The starting design is a 71-residue minibinder that lays its first and third helices against a largely helical target, a type II secretion system F family protein from Clostridium tertium.

Target sequence: MKKIKLIFNKSDFNSLSLLSGNMAMLHKEGISLLIMMDLLTELPLRKTYKESIRNIKNFIAEGKSLNDSFNEFNDLYPEFFVGMVSMGEKSTMIKLAFSNLQLKMF

Starting binder: DSERERSYRLFRELLEILARAIEILRRRGDASPEEIREALVRVVREFARRHPDNVHIQVFASFLLYLLLND

Here is the predicted structure of the unmutated complex.
């Protein structure tokens, strides 16, 4: 039975923030999903997140959906993150909201 | 309607509220970045208070507060 992680520390949230922000930017630039996964592994992520991205890339290359691939690591990726990844226009709005939350643009 | 689908609707609702709040405050032109941050913190906290039993909303709110308070 898979454990659902309900408590995230600052290091987890830092990795999720880097992933969501960079995925939004790369998606906006039209970068392909497999190239995106390679680029995301270059971020200063916590080790477990970096390893999960490598596995997710392999799952996608084998034809698994993006949603199902991230759900293999539901101890790392909470429902809001998987939802963000899965939503078309909604995911775009989520990514834009995250960029605005850094507040440097105000 | 599954728990996931309900949570996705709530995620969207919170983000739409936040996006609208940002737009309103930016159009005023006199809100400082700190005032905008404080308003967004209040929005996130109030939304989380209205959904105390939705663990996915609580996790999402915690993440948003992390972004707002730890830039």
């Amino acid at each position: 039975m898979k454990k659902i992680k309900l408590i995230f520390n600052k290091s987890d949230f830092n990795s999720l923030s880097l992933l969501s922000g960079n995925m939004a930017m790369l998606h906006k630039e039209g970068i392909s999903l497999l190239i995106m996964m390679d680029l995301l592994t270059e971020l200063p992520l916590r080790k477990t997140y970096k390893e999960s991205i490598r596995n997710i890339k392999n799952f996608i290359a084998e034809g698994k959906s993006l949603n199902d691939s991230f759900n293999e690591f539901n101890d790392l990726y909470p429902e809001f993150f998987v939802g963000m990844v899965s939503m078309g226009e909604k995911s775009t709005m989520i990514k834009l909201a995250f960029s605005n939350l850094q507040l440097k643009m105000f | 309607d599954s728990e996931r689908e309900r949570s996705y609707r709530l995620f969207r609702e919170l983000l739409e509220i936040l996006a609208r709040a940002i737009e309103i405050l930016r159009r005023r032109g006199d809100a400082s970045p700190e005032e905008i941050r404080e308003a967004l913190v209040r929005v996130v906290r109030e939304f989380a208070r209205r959904h105390p039993d939705n663990v996915h909303i609580q996790v999402f709110a915690s993440f948003l507060l992390y972004l707002l308070l730890n830039d």

The structures here are modeled, and every effect on binding is a prediction drawn from them, with nothing measured.

On binder helix 3, Val59, Phe60 and Phe63 gather around target Phe80, while Ser62, Phe63 and Tyr66 cover target Phe13. On helix 1, Phe11 also meets target Phe80, and Arg4 forms a salt bridge with target Glu79. Further along, binder Ile22, Arg26 and Ile36 rest against target Phe106. Each mutant is built on, and compared with, the best design so far, the incumbent.

Swap in Asn70Asp and the binder is predicted to bind about as well as the incumbent. This loop residue trades a faint contact with target Lys10 for a salt bridge to target Lys104. Exposed charge pairs often gain little over contact with water, which may apply here. The substitution is not kept.

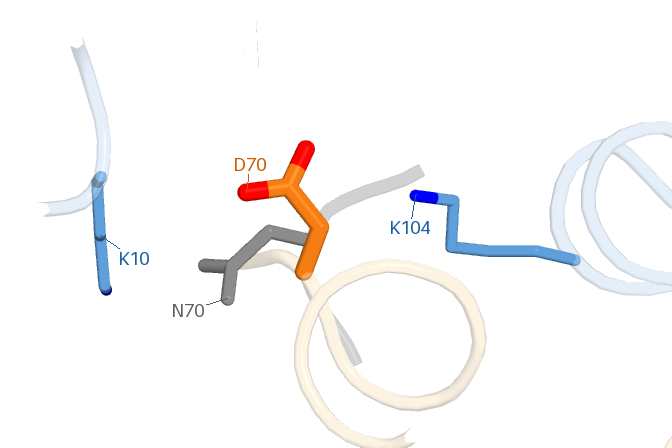
Asn70Asp with target Lys10 and Lys104; in the close-ups, old side chains are gray, new ones orange and target residues blue. Here and below, any dashes link polar atoms that lie close in one sampled model; the text follows the consensus of the predictions, so the two can differ.

With Phe11Leu + Leu15Phe + Leu68Val, the modeled complex seems far more loosely bound. No reliable placement emerges. On helix 1, Phe11 loses the ring that lies against target Glu79 and Phe80, and Leu15 grows bulkier beside target Ile94; helix 3 Leu68 only grazes target Leu101. Any of these could spoil the fit.

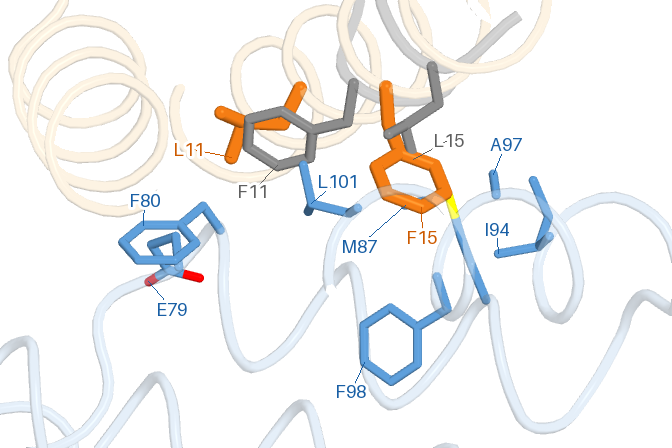
Leu15Phe and Phe11Leu near target Glu79, Phe80 and Ile94.

For the Ala19Glu mutant, the predicted result is parity with the incumbent. The helix 1 alanine makes no lasting contact, and glutamate just brushes target Leu96 and Asn100. The position appears peripheral, and alanine stays.

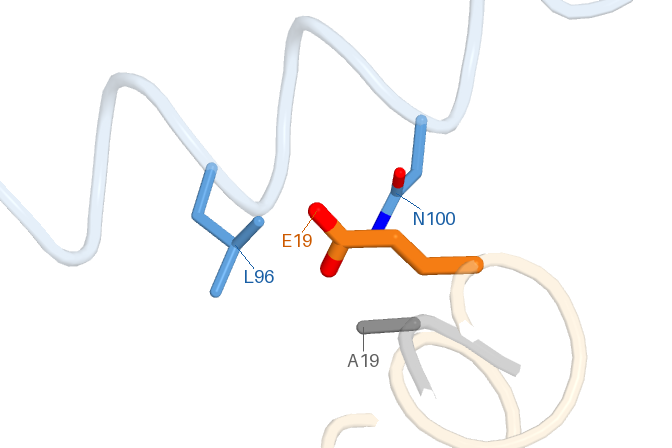
Ala19Glu with target Leu96 and Asn100.

Arg12Val + Arg26Met + Leu64Phe probably impairs binding severely. The model cannot dock this mutant convincingly. Of the original residues, only helix 1 Arg26 has a firm contact, with target Phe106. Valine at 12 is a poor helix former, and phenylalanine at 64 could crowd helix 3, so the binder's own fold may suffer.

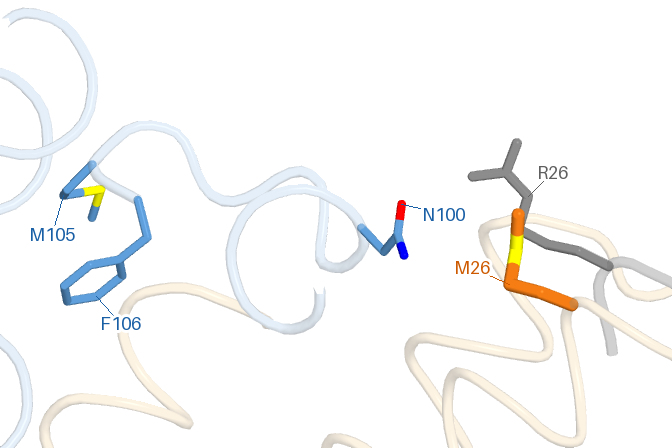
Arg26Met near target Asn100, Met105 and Phe106.

Grafting Phe11Tyr + Val59Glu + Tyr66His onto the incumbent loosens its predicted grip. Tyr11 gains a hydrogen bond to the backbone of target Phe80, and His66 gains one to target Asn14. However, where Val59 contacts target Leu6, Phe8, Pro78 and Phe80, glutamate keeps only Phe80. The binder shifts, and its Ile22 and Arg26 leave target Phe106. A charge in that greasy pocket is a plausible culprit, though it is not tested alone.

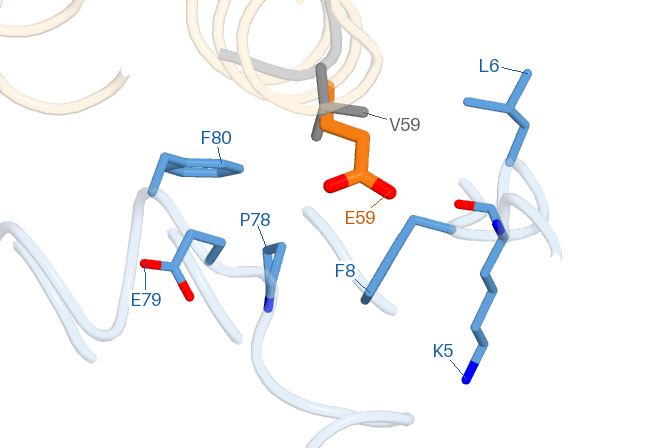
Val59Glu among target Leu6, Phe8, Pro78 and Phe80.

The substitutions Arg37Leu + Leu67Glu bring a steep decline in predicted binding. The binding arrangement becomes uncertain. Helix 2 Arg37 has no steady target partner, but helix 3 Leu67 leans on target Leu101, a hydrophobic neighbor that would poorly repay a carboxylate for shedding its water.

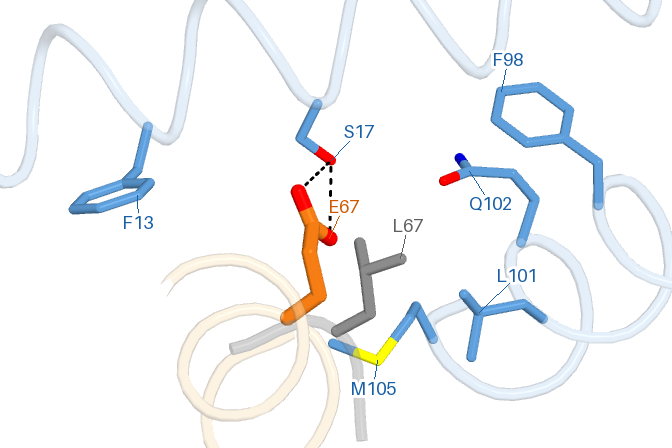
Leu67Glu near target Phe98, Leu101 and Met105.

Swap in Arg26Trp + Pro33Ala + Leu40Ile and the binder is expected to end up much weaker. It finds no dependable position. In the incumbent, Arg26 lies against target Phe106, helix 2 Pro33 skims it, and Leu40 makes no steady contact. A bulky tryptophan or altered helix packing might be responsible; the contacts cannot say.

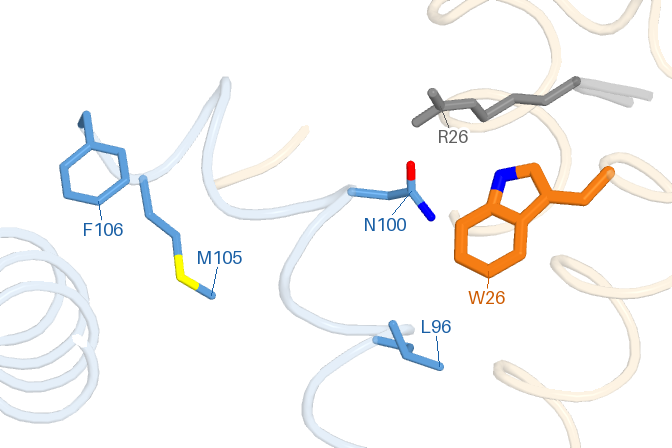
Arg26Trp near target Met105 and Phe106.

With Tyr8Arg + Ser62Glu, the modeled complex seems more tightly bound. On helix 1, Tyr8 simply rests on target Gly83 and Met87. Arginine keeps the Gly83 contact and adds a salt bridge to target Glu79 and a hydrogen bond to target Asn67. Glu62, like the serine, sits against target Phe13. A few hydrophobic contacts elsewhere fade, including binder Leu67 with target Leu101. The new polar bonds suggest that arginine drives the gain, but the pair is tested together, and both enter the incumbent.

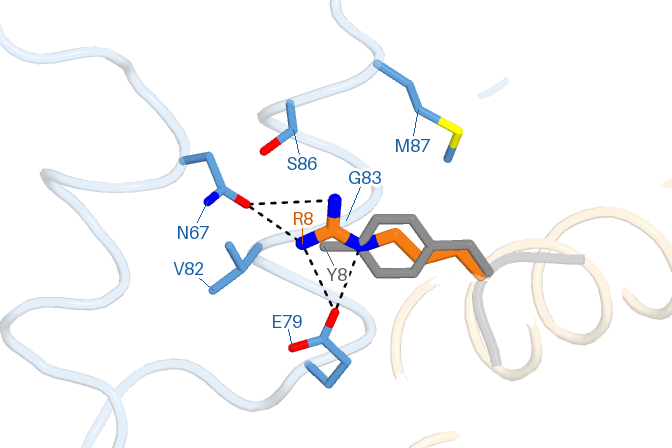
Tyr8Arg with target Asn67, Glu79, Gly83 and Met87.

Turning to Arg8Trp + Glu62Gln + Phe63Leu, the predicted result is a heavy loss relative to the incumbent. No trustworthy complex forms. Tryptophan cannot replace the Arg8 salt bridge, and leucine removes a helix 3 ring that spans target Phe13, Leu16, Ser17, Phe80 and Phe98. Either could matter more than the mild change at 62.

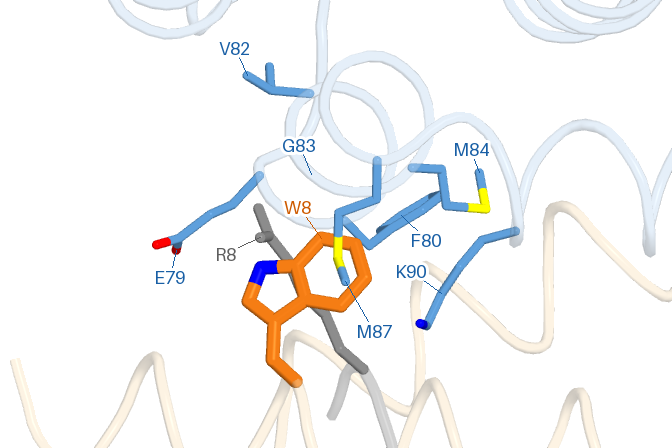
Arg8Trp near target Glu79, Gly83 and Met87.

Phe11Lys + Ile22Gln + Phe60Leu probably weakens binding greatly. The model leaves the binder's placement unresolved. Two rings that contact target Phe80 disappear at once, one replaced by a charge, which likely outweighs changing helix 1 Ile22 and its slight touch on target Lys104.

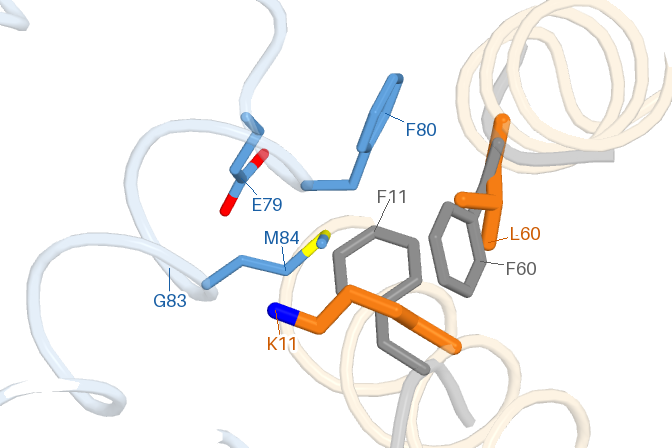
Phe11Lys and Phe60Leu around target Glu79 and Phe80.

Grafting on Leu18Glu + Tyr66Trp + Leu67Phe sharply loosens the predicted grip. Here too, no credible docking results. Tyr66 fits against target Lys10, Phe13 and Asn14, and enlarging both it and its neighbor may overfill that space. Glutamate also puts charge on helix 1 where Leu18 grazes target Leu101.

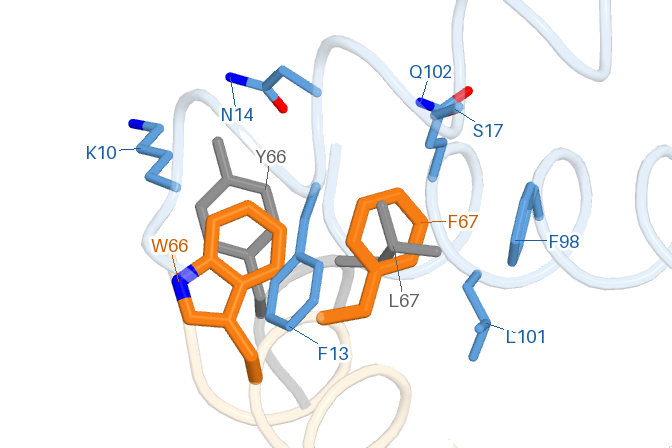
Leu67Phe and Tyr66Trp near target Lys10, Phe13, Asn14 and Leu101.

Helix 3 receives Val59Gln + Phe60Leu + Leu67Trp, and the predicted outcome is a large decline. Trp67 expands a marginal contact into packing with target Ser17, Leu101, Gln102 and Met105. Gln59 hydrogen-bonds to the backbone of target Leu6 but loses target Pro78, while Leu60 still reaches target Phe80. The added contacts apparently cannot compensate for a more polar residue at 59 and a smaller one at 60.

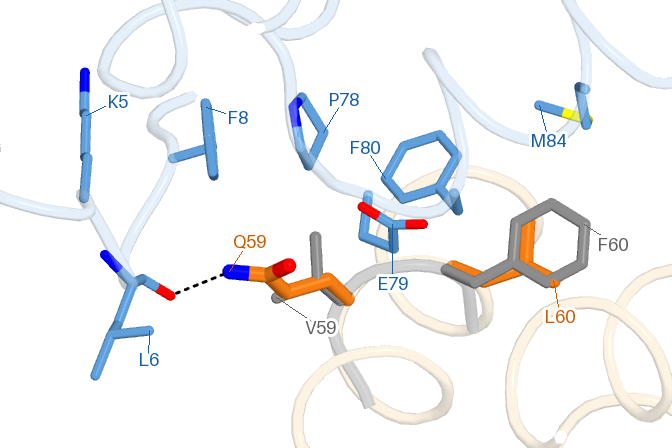
Val59Gln and Phe60Leu with target Leu6, Phe8, Pro78 and Phe80.

Swap in Val59Asn + Phe60Val and the binder is predicted to be far weaker. It has no well-defined seat on the target. Again 59 turns polar and 60 shrinks, consistent with a need for snug hydrophobic packing around target Phe80. Both new residues also favor helices poorly.

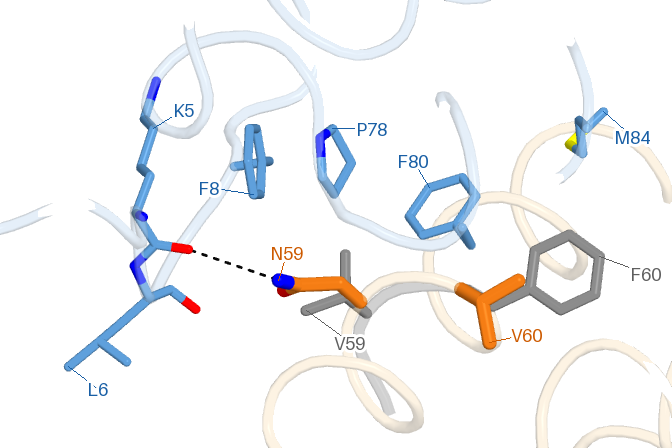
Val59Asn and Phe60Val near target Phe8, Pro78 and Phe80.

With Phe11Tyr alone, the modeled complex seems more tightly bound. The ring stays against target Glu79 and Phe80 and now also meets target Met84. Tyrosine hydrogen-bonds to Glu79 and to the Phe80 backbone, adding polar anchoring without sacrificing packing, although binder Arg4 loses its salt bridge. Tyr11 joins the incumbent. Its earlier appearance alongside Val59Glu and Tyr66His suggests that companions can mask a useful substitution.

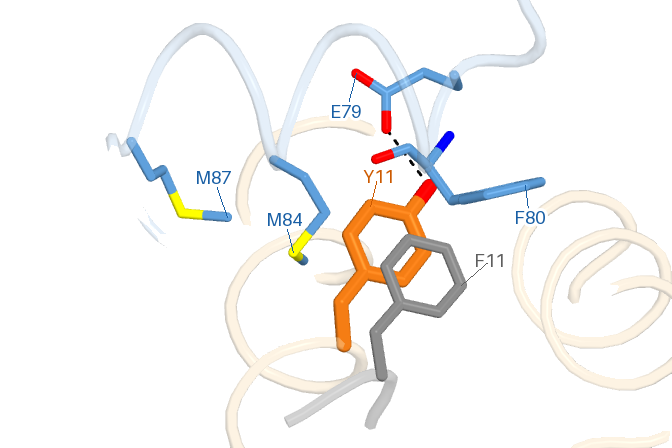
Phe11Tyr with target Glu79, Phe80 and Met84.

For the Tyr11Met mutant, the computed result is a large loss against the incumbent. Methionine still touches target Glu79 and Phe80, but both hydrogen bonds and the target Met84 contact vanish. The binder moves, and a restored Arg4 salt bridge does not rescue it. Hydrophobicity alone seems insufficient here.

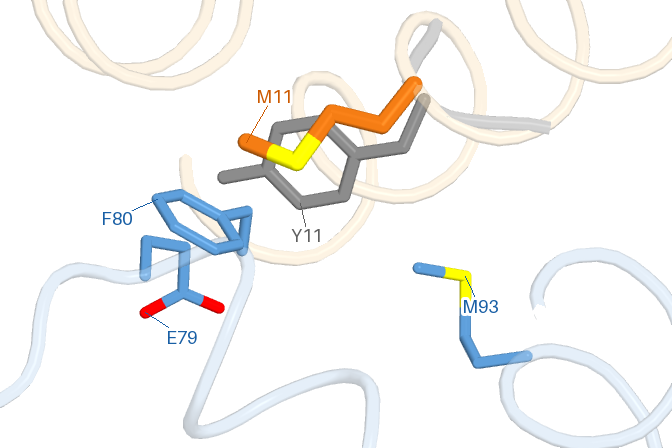
Tyr11Met with target Glu79, Phe80 and Met93, the old binder overlaid on the new pose.

Glu3Leu + Phe60Tyr + Leu67Tyr probably impairs binding. Position 3 on helix 1 stays clear of the target, Tyr60 retains target Phe80, and Tyr67 settles against target Ser17 as the binder shifts. These contacts do not explain the loss, though a hydroxyl at 60 might lack a partner.

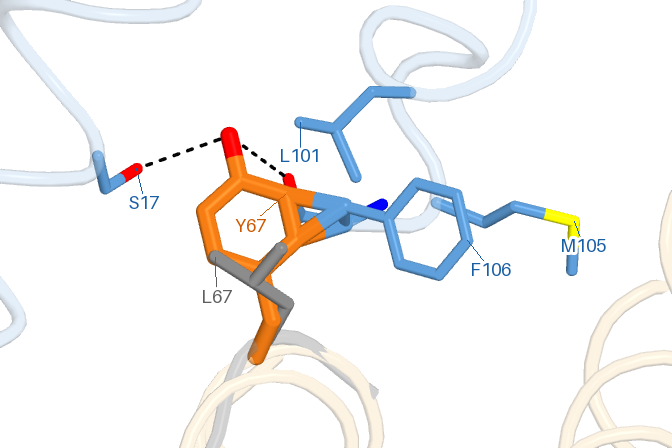
Leu67Tyr near target Ser17 and Leu101, the old binder overlaid on the new pose.

Grafting Arg8Leu + Glu62Lys onto the incumbent loosens its predicted hold. Leucine keeps contact with target Gly83 and Met87 but forfeits the bonds to target Asn67 and Glu79. Lys62 still lies on target Phe13. The binder shifts, and its Arg4 picks up target Asn67. The result supports arginine at 8, although the charge reversal at 62 may contribute.

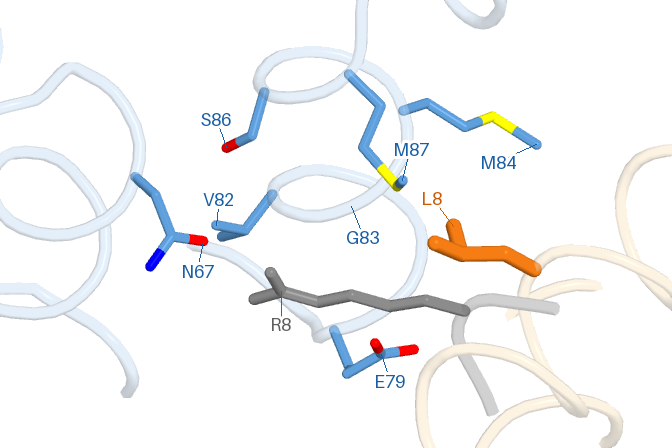
Arg8Leu near target Asn67, Glu79, Gly83 and Met87.

The binder takes Ala19Glu + Pro33Arg + Asp71Gln, and the predicted outcome is an improvement. On helix 2, where proline had no steady partner, Arg33 reaches target Phe106, lying against it and hydrogen-bonding to its backbone. Neither Glu19 nor the terminal Gln71 holds a target contact. Since Ala19Glu was neutral earlier, Arg33 is the likeliest contributor, but the binder also repositions and no mutant isolates it. All three are kept.

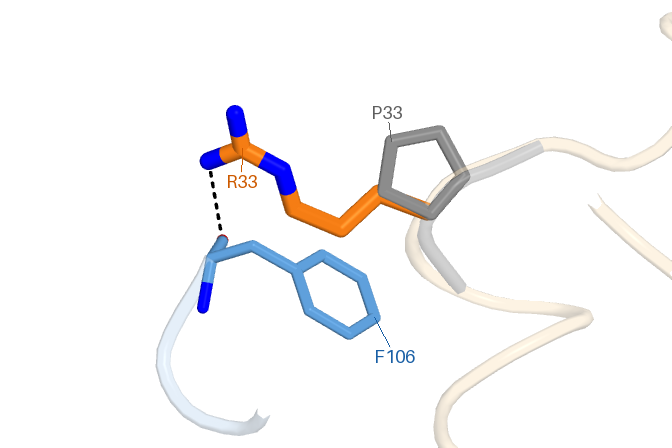
Pro33Arg with target Phe106, the old binder overlaid on the new pose.

This incumbent is the best design overall, carrying Tyr8Arg + Phe11Tyr + Ala19Glu + Pro33Arg + Ser62Glu + Asp71Gln. Its interface is modeled with confidence, and its predicted binding is far better than that of the starting design.

Final binder: DSERERSRRLYRELLEILERAIEILRRRGDASREEIREALVRVVREFARRHPDNVHIQVFAEFLLYLLLNQ

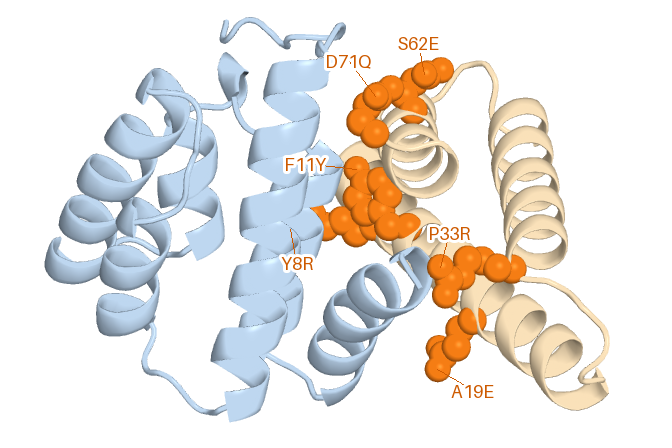
The final complex, target pale blue and binder pale orange, with side chains that differ from the start as orange spheres.

For this target, the predictions favor a hydrophobic center with polar bonds around it. On helix 3, that means compact, nonpolar Val59 against target Phe8, Pro78 and Phe80, Phe60 on target Phe80 and Met84, and Phe63 bridging target Phe13 and Phe80. Binder Tyr66 and Leu67 extend the surface to target Asn14 and Leu101. On helix 1, the models prefer tyrosine at 11, which both packs and hydrogen-bonds, and arginine at 8, which engages target Glu79 and Asn67. Arginine at 33 appears useful for reaching target Phe106.

The predictions discourage removing the ring at binder position 11 and, less certainly because those substitutions came in groups, polar residues at 59, smaller ones at 60 or 63, and charge or extra bulk at 67. Added charges at the margins, at 19 or 70, offer little predicted benefit on their own.